Side-chain changes in a minibinder against an Erythrobacteraceae peptidase domain protein

The target is a Peptidase S24/S26A/S26B/S26C domain-containing protein from Erythrobacteraceae.

Target sequence: MFGFSISRVRGTSLAPQLPHGSIVLFRRRKGLARGDIVLVDHPELGRIVRKITTVGRRGNVYLAGMARDETSEEPSSRIARELVRGVKFGKLF

Starting binder sequence: DIEGMSEAELRRRARAIFRIMEPYMRRIEAAMRRRGASAELRRRFRASVDATRSAFRKVRNRRSFRAFREAVAEFVDDFADLGQ

A model of the two together, with the target as the first chain:
Amino acid sequence: MFGFSISRVRGTSLAPQLPHGSIVLFRRRKGLARGDIVLVDHPELGRIVRKITTVGRRGNVYLAGMARDETSEEPSSRIARELVRGVKFGKLF
Amino acid sequence: DIEGMSEAELRRRARAIFRIMEPYMRRIEAAMRRRGASAELRRRFRASVDATRSAFRKVRNRRSFRAFREAVAEFVDDFADLGQ
Repeated sequence: MFGFSISRVRGTSLAPQLPHGSIVLFRRRKGLARGDIVLVDHPELGRIVRKITTVGRRGNVYLAGMARDETSEEPSSRIARELVRGVKFGKLF
Repeated sequence: DIEGMSEAELRRRARAIFRIMEPYMRRIEAAMRRRGASAELRRRFRASVDATRSAFRKVRNRRSFRAFREAVAEFVDDFADLGQ
């Protein structure tokens, strides 16, 4: 049981597979890949749950449901890999 | 979907959930001690743990199982980030 995190999905970006309110289990994993559902410490939005769309060559990942605009009006879709807290391995309910 | 589940199945499912929650609650408690959490935060945490445990122990049917899930969800909303 050690070495995992629990978080509640907020919003609808992962519906219908993970509807708003889902309680999801995350653990660290060495590799990250397109399609992984991850728990992220986003610099602007805080701790959020999102899907990876692209794994960048320079240690970045890109998140679905985010604007790619770099203005202050919209959060960045690009996240340093180190800010990924874990990868979904289960759903509590 | 729990609609067709017997009491035994509901209690088995609740036990599986609580078995995962319990060590996580202990991890949060330890983190709060290390960080010097306020007395108010510690009281709210203990109350939420106690409510969750009580709801777990009372699971007999769909209504009480849903109440247990609600207690777990409230705990996660309020405290899960402290266990990171």

Every structure and binding outcome here is a computed prediction, with no measurement behind it.

The first mutant, Val76Ala, ranks far worse than the starting design, our initial reference. Val76, on the binder's third helix, rests against target Ile6, Ser7 and Ile23, and with alanine no reliable complex is predicted. Its two methyl groups probably fill a space that alanine leaves empty.

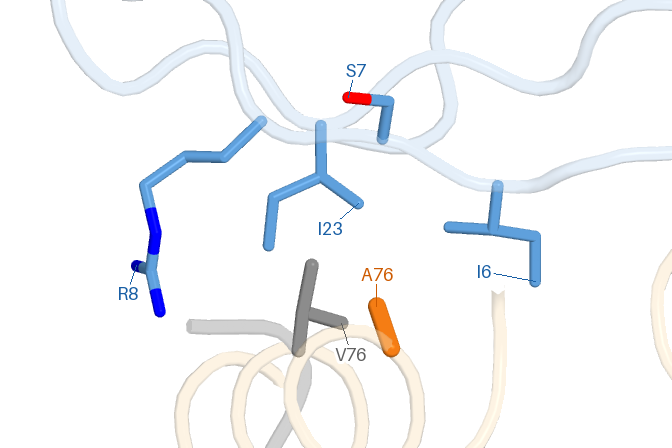
Val76Ala beside target Ile6, Ser7, Arg8 and Ile23, with the old side chain gray, the new one orange and target residues blue. Here and below, any dashes link polar atoms that lie close in one sampled model; the discussion ignores those that don't recur across predictions.

Val72Tyr, Ala73Met and Gln84Tyr together also rank far worse. In the reference, Val72 meets target Phe93, Ala73 grazes target Arg8, Ile23 and Phe93, and Gln84 hydrogen-bonds to target Ser5. The mutant has no dependable placement. Larger side chains may crowd the interface, but none can be singled out.

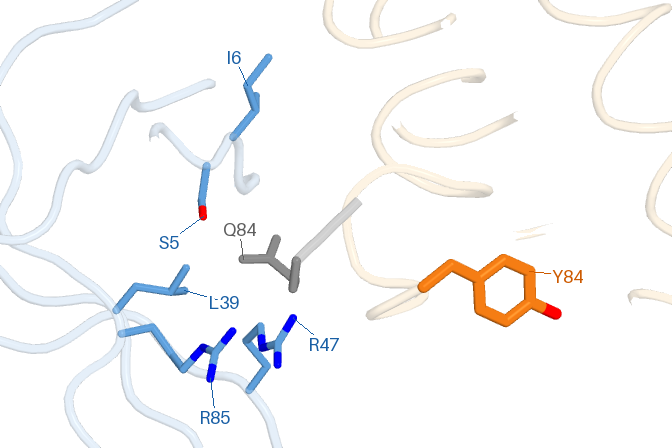
Gln84Tyr, overlaid on the reference pose, near target Ser5, Arg47 and Arg85.

Tyr24Arg is expected to reduce affinity sharply. The tyrosine, on the first helix, covers target Phe4, Ser5 and Ile6, while the arginine mutant fails to dock convincingly. A flexible, charged chain is presumably a poor substitute for a ring on this largely nonpolar strand.

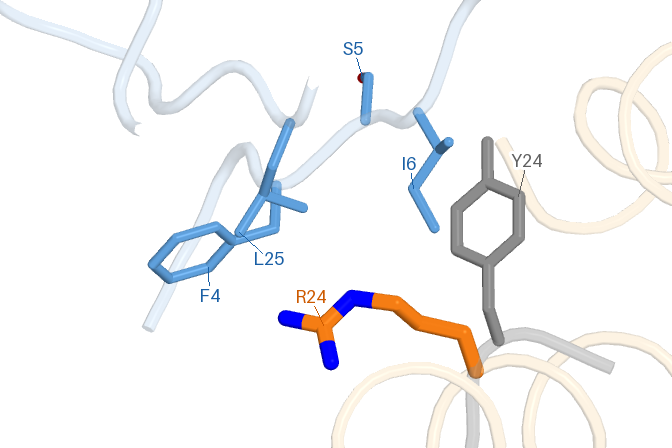
Tyr24Arg with target Phe4, Ser5, Ile6 and Leu25.

Arg27Gln leaves the ranking essentially unchanged. Either side chain hydrogen-bonds to the backbone of target Phe4, so the positive charge seems dispensable. The reference stays as it is.

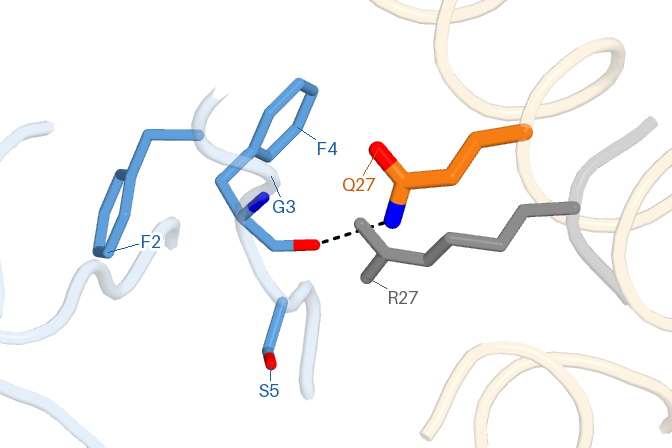
Arg27Gln alongside target Phe2, Phe4 and Ser5.

With Tyr24Asn the modelled interface deteriorates badly, and no trustworthy pose remains. Asparagine is neutral but small and polar, which suggests that covering target Phe4 through Ile6 takes a broad hydrophobic surface.

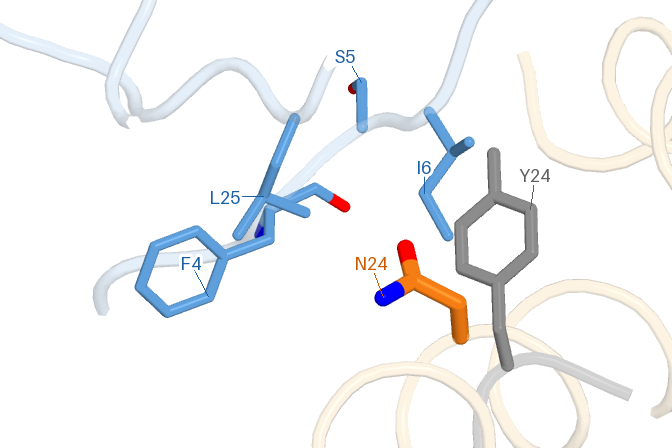
Tyr24Asn with target Phe4, Ser5, Ile6 and Leu25.

Gln84Asp ranks better and becomes the reference. The binder's last residue gives up its hydrogen bond to target Ser5 and turns a simple contact with target Arg47 into a salt bridge, a natural pairing for a carboxylate. Binder Phe65 and Phe68 also gain contact with target Phe93, so the benefit may not be purely local.

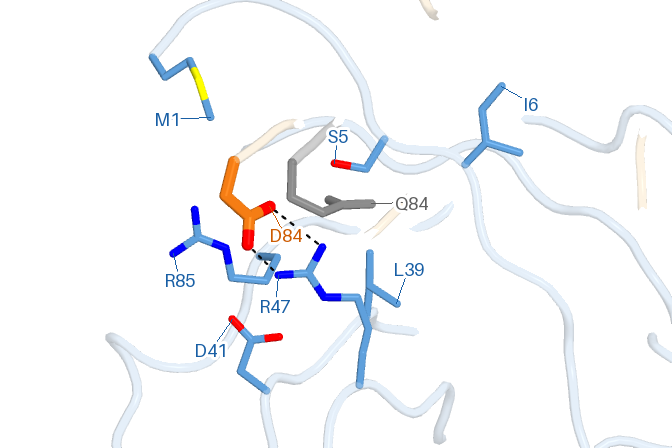
Gln84Asp among target Ser5, Asp41, Arg47 and Arg85.

Pro23Phe, Arg27Gln and Gly83Leu together are expected to enhance affinity, and all are carried forward. Leu83, in the binder's tail, makes a backbone hydrogen bond to target Arg85 that glycine lacked. Neither Phe23 nor Gln27 holds a persistent contact here, though replacing proline may steady the first helix. Binder Tyr24 now reaches target Leu25 and the Ser5 backbone, while the Asp84 salt bridge disappears. Credit belongs to the combination.

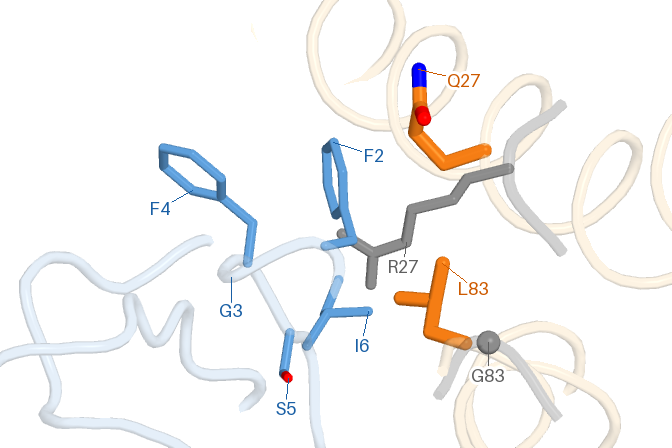
Gly83Leu and Arg27Gln with target Phe2, Phe4, Ser5 and Ile6.

Combining Ile20Leu, Tyr24Ala and Asp81Gly gives a far worse ranking and a shifted pose. Leu20 keeps the isoleucine's contacts with target Leu25 and Leu92, but Ala24 only brushes target Phe4 and Ile6, and Gly81 abandons the aspartate's salt bridge to target Arg47. Losing the ring is a likely cause, given the earlier mutants at 24, although it is not isolated here.

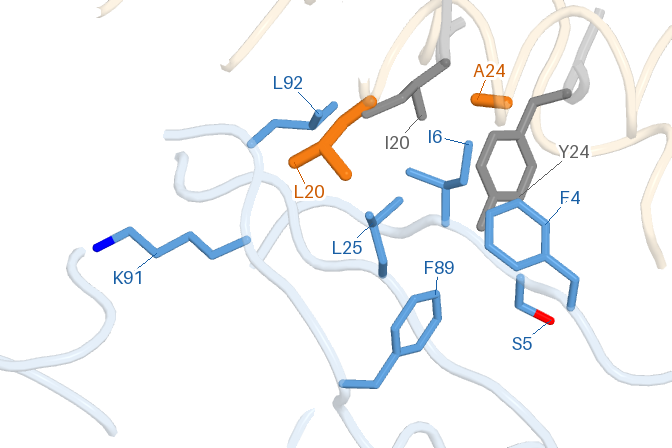
Tyr24Ala and Ile20Leu facing target Phe4, Ile6, Leu25 and Leu92.

Val76Asn is expected to reduce affinity greatly. Asparagine gains a hydrogen bond to the backbone of target Ile6 but loses valine's contact with Ser7. Binder Ile17 and Met21 release target Leu92, and binder Arg69 approaches the like-charged target Arg8. Together with the alanine result, this suggests that the site needs nonpolar bulk more than a hydrogen bond.

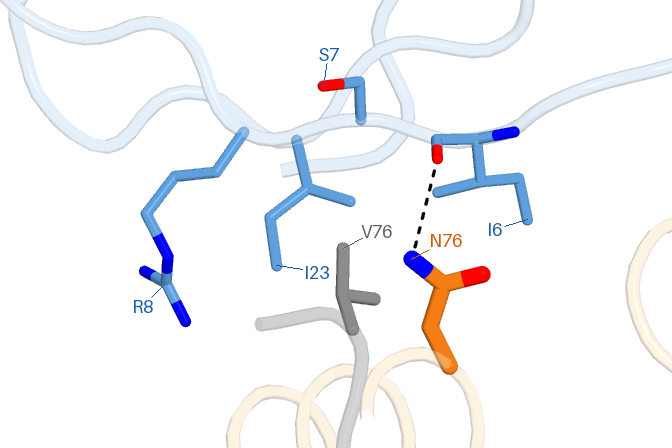
Val76Asn beside target Ile6, Ser7, Arg8 and Ile23.

Phe65Glu, Asp77Glu and Asp81Phe together rank far worse, with no credible complex to inspect. In the reference, Phe65 lies against target Phe93, Asp77 pairs with target Arg8 and Arg10, and Asp81 with target Arg47. Aromatic packing and charge pairing are disturbed at once, so their costs cannot be separated.

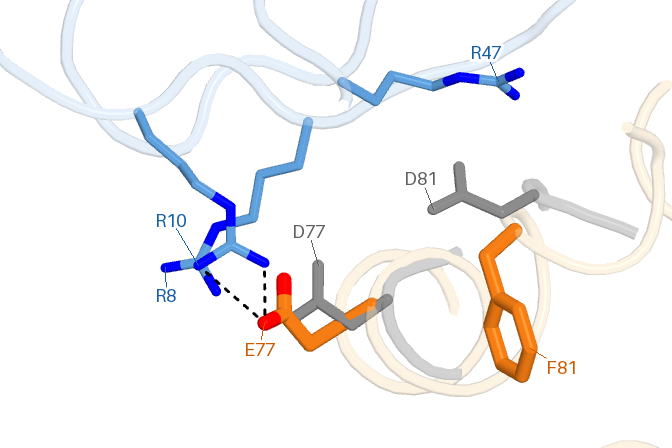
Asp77Glu and Asp81Phe with target Arg8, Arg10 and Arg47.

The modelled interface deteriorates with Gln27Tyr, Ala73Tyr and Asp81Glu. Tyr27 finds target Phe2, and Tyr73 leans on target Arg8 and Ile23, which alanine hardly reached. Glu81 still touches target Arg47 but without a salt bridge. Binder Phe68 loses target Phe93, and the bond from Leu83 to target Arg85 goes too, so the added bulk may come at the expense of fit elsewhere.

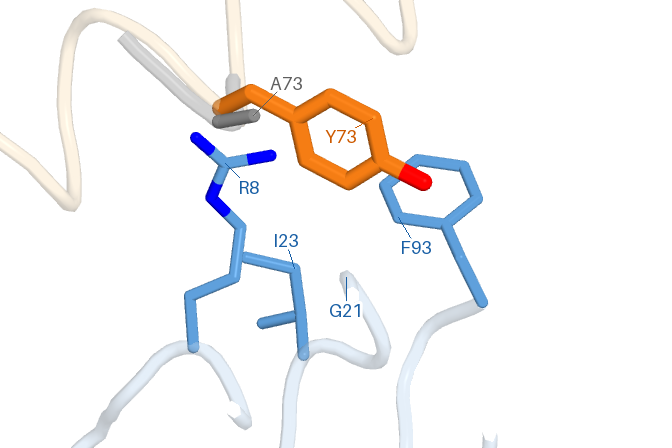
Ala73Tyr near target Arg8, Ile23 and Phe93.

Tyr24Phe is expected to enhance affinity and gives us a new reference. The ring still covers target Phe4, Ser5, Ile6 and Leu25, and the hydrogen bond to the Ser5 backbone is lost with the hydroxyl. Perhaps that bond never repaid the cost of taking a polar group out of water.

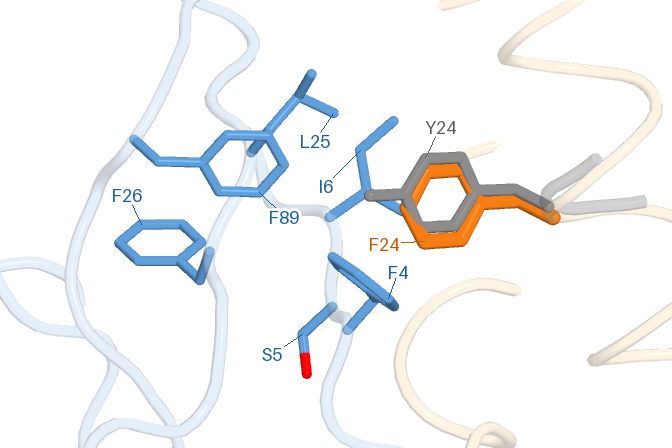
Tyr24Phe against target Phe4, Ser5, Ile6 and Leu25.

A mutant carrying Phe24Tyr, Val72Ser and Asp81Val ranks far worse. The restored tyrosine keeps only target Ile6 and Leu25, Ser72 offers a polar group to target Phe93, and Val81 loses the aspartate's bonds to target Arg47. Binder Asp84 also ends up near target Asp41, a potentially repulsive pairing. Tyrosine is already known to rank below phenylalanine, but the other changes may well add to the loss.

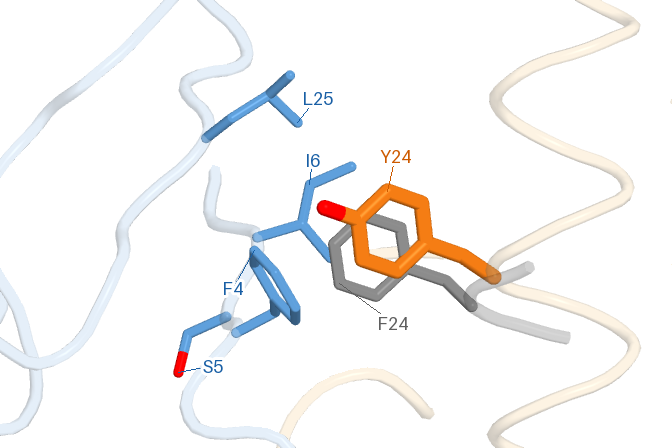
Phe24Tyr against target Phe4, Ser5, Ile6 and Leu25.

Asp81Glu alone makes no appreciable difference to the ranking and is not kept. Glutamate stays against target Arg47 without the salt bridge or backbone hydrogen bond, so those bonds appear inessential, at least while the negative charge remains. This also casts suspicion on the two tyrosines that accompanied it earlier.

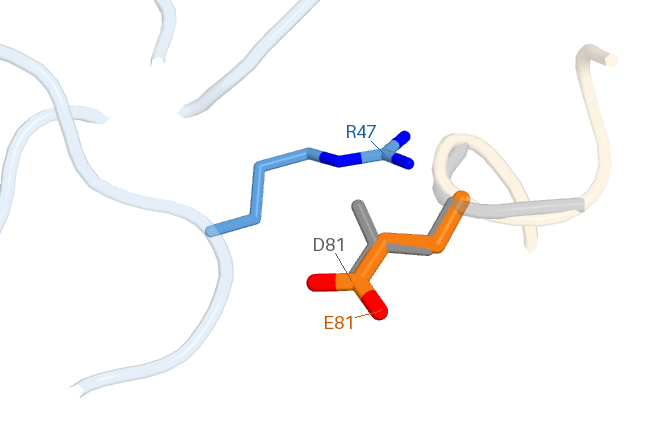
Asp81Glu next to target Arg47.

With Gln27Glu, Val72Gly and Asp81Phe, predicted affinity falls steeply. Gln27 touches target Phe2 in the current reference, whereas Glu27 only skims target Met1. Gly72 leaves target Phe93 and may loosen the helix, and Phe81 leaves target Arg47. Binder Asp84 regains its salt bridge to that arginine, evidently without making up for the combined losses.

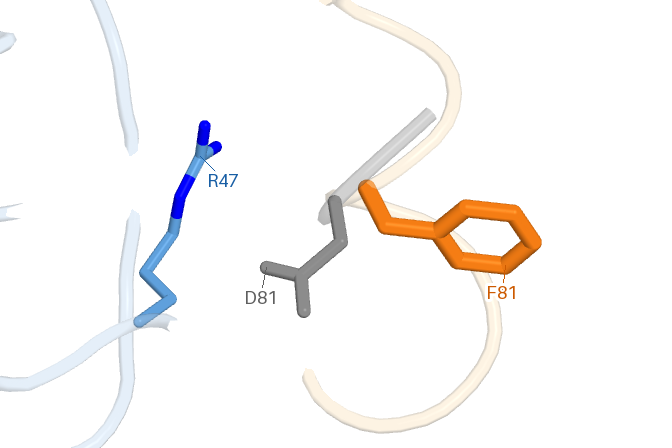
Asp81Phe next to target Arg47.

Glu29Asp, Ala51Arg and Arg69Met together rank about level with the reference, which is retained. Positions 29 and 51 stay clear of the target. Methionine takes over arginine's contact with target Phe93, suggesting that the aliphatic chain is what serves there, although binder Phe65 and Phe68 lose touch with that ring.

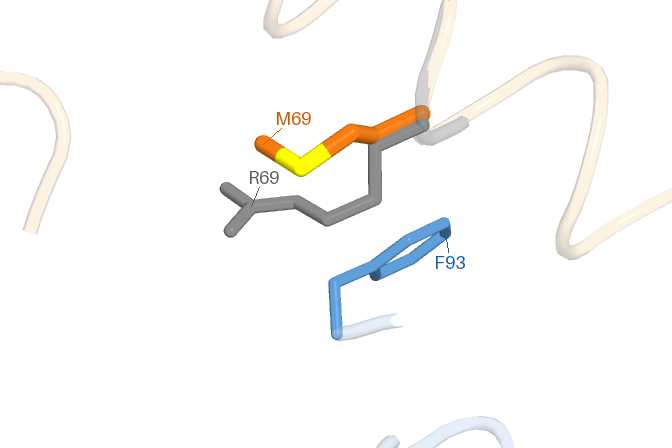
Arg69Met beside target Phe93.

Ile20Gln ranks worse. Isoleucine spans target Leu25 and Leu92, while glutamine keeps only Leu92, and binder Phe23 and Gln27 both slip off target Phe2. A polar amide probably suits this pair of leucines poorly.

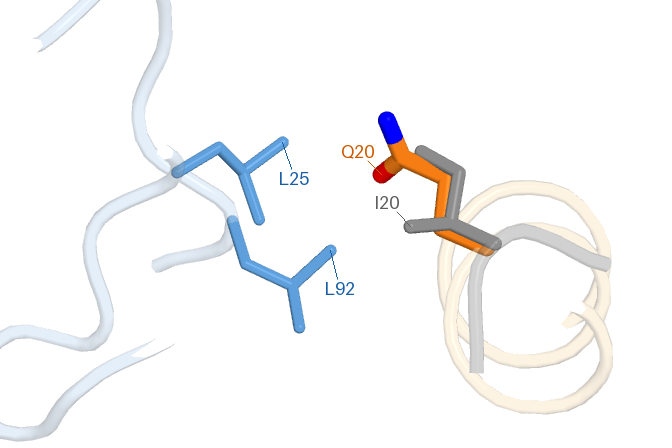
Ile20Gln with target Leu25 and Leu92.

Ile17Leu is expected to reduce affinity. Both isomers contact target Leu92 and Phe93, and the only contact lost is the distant salt bridge from binder Asp81 to target Arg47. Since Asp81Glu sheds that without penalty, the contacts do not really explain this result.

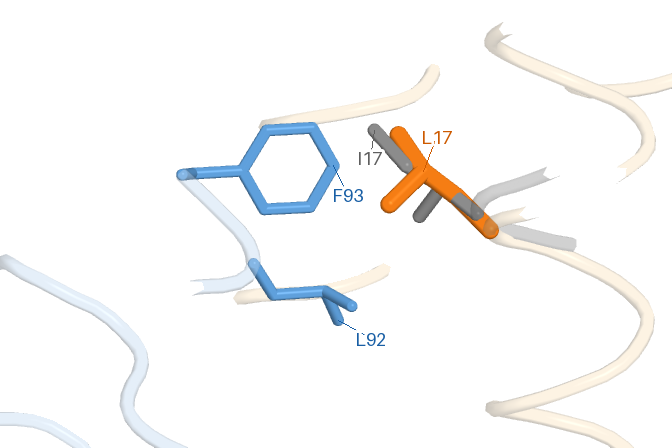
Ile17Leu with target Leu92 and Phe93.

The best design overall is therefore the Tyr24Phe mutant, which carries Pro23Phe, Tyr24Phe, Arg27Gln, Gly83Leu and Gln84Asp. It ranks far better than the start, and its interface is predicted with confidence.

Final binder sequence: DIEGMSEAELRRRARAIFRIMEFFMRQIEAAMRRRGASAELRRRFRASVDATRSAFRKVRNRRSFRAFREAVAEFVDDFADLLD

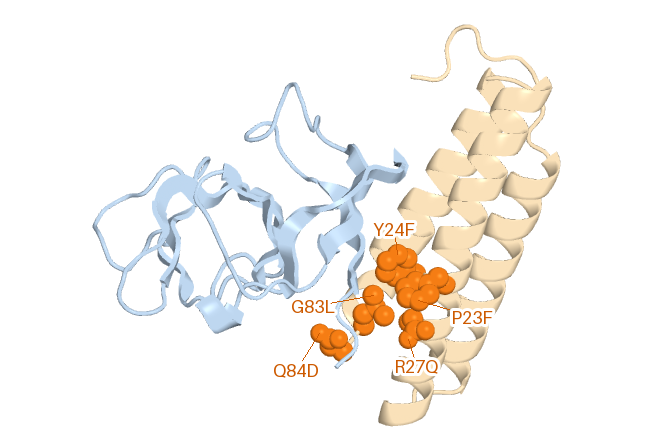
The whole final complex, with the target pale blue, the binder pale orange and side chains that differ from the start as orange spheres.

The predictions favor a binder that covers this target's hydrophobic strands with well-fitted nonpolar side chains from the first and third helices. Position 24 does best with phenylalanine over target Phe4, Ser5, Ile6 and Leu25, and position 76 with valine against target Ile6 and Ser7. Small or polar replacements at either are costly. Isoleucine is preferred at 17 and 20, around target Leu92, with even leucine ranking lower at 17. Binder Phe65, Phe68, Val72 and the chain of Arg69 gather around target Phe93, while Phe23 and Gln27 meet target Phe2.

Around this core, the models favor acidic residues toward the target's arginines, with binder Asp77 facing Arg8, aspartate or glutamate at 81 facing Arg47, and aspartate at 84, whose salt bridge comes and goes. Leu83 adds a backbone bond to target Arg85. Enlarging Ala73, replacing Val72 and removing the charge at 81 all look unwise, though each appears only alongside other changes. Above all, the predictions argue against trading nonpolar fit at the core for an extra hydrogen bond.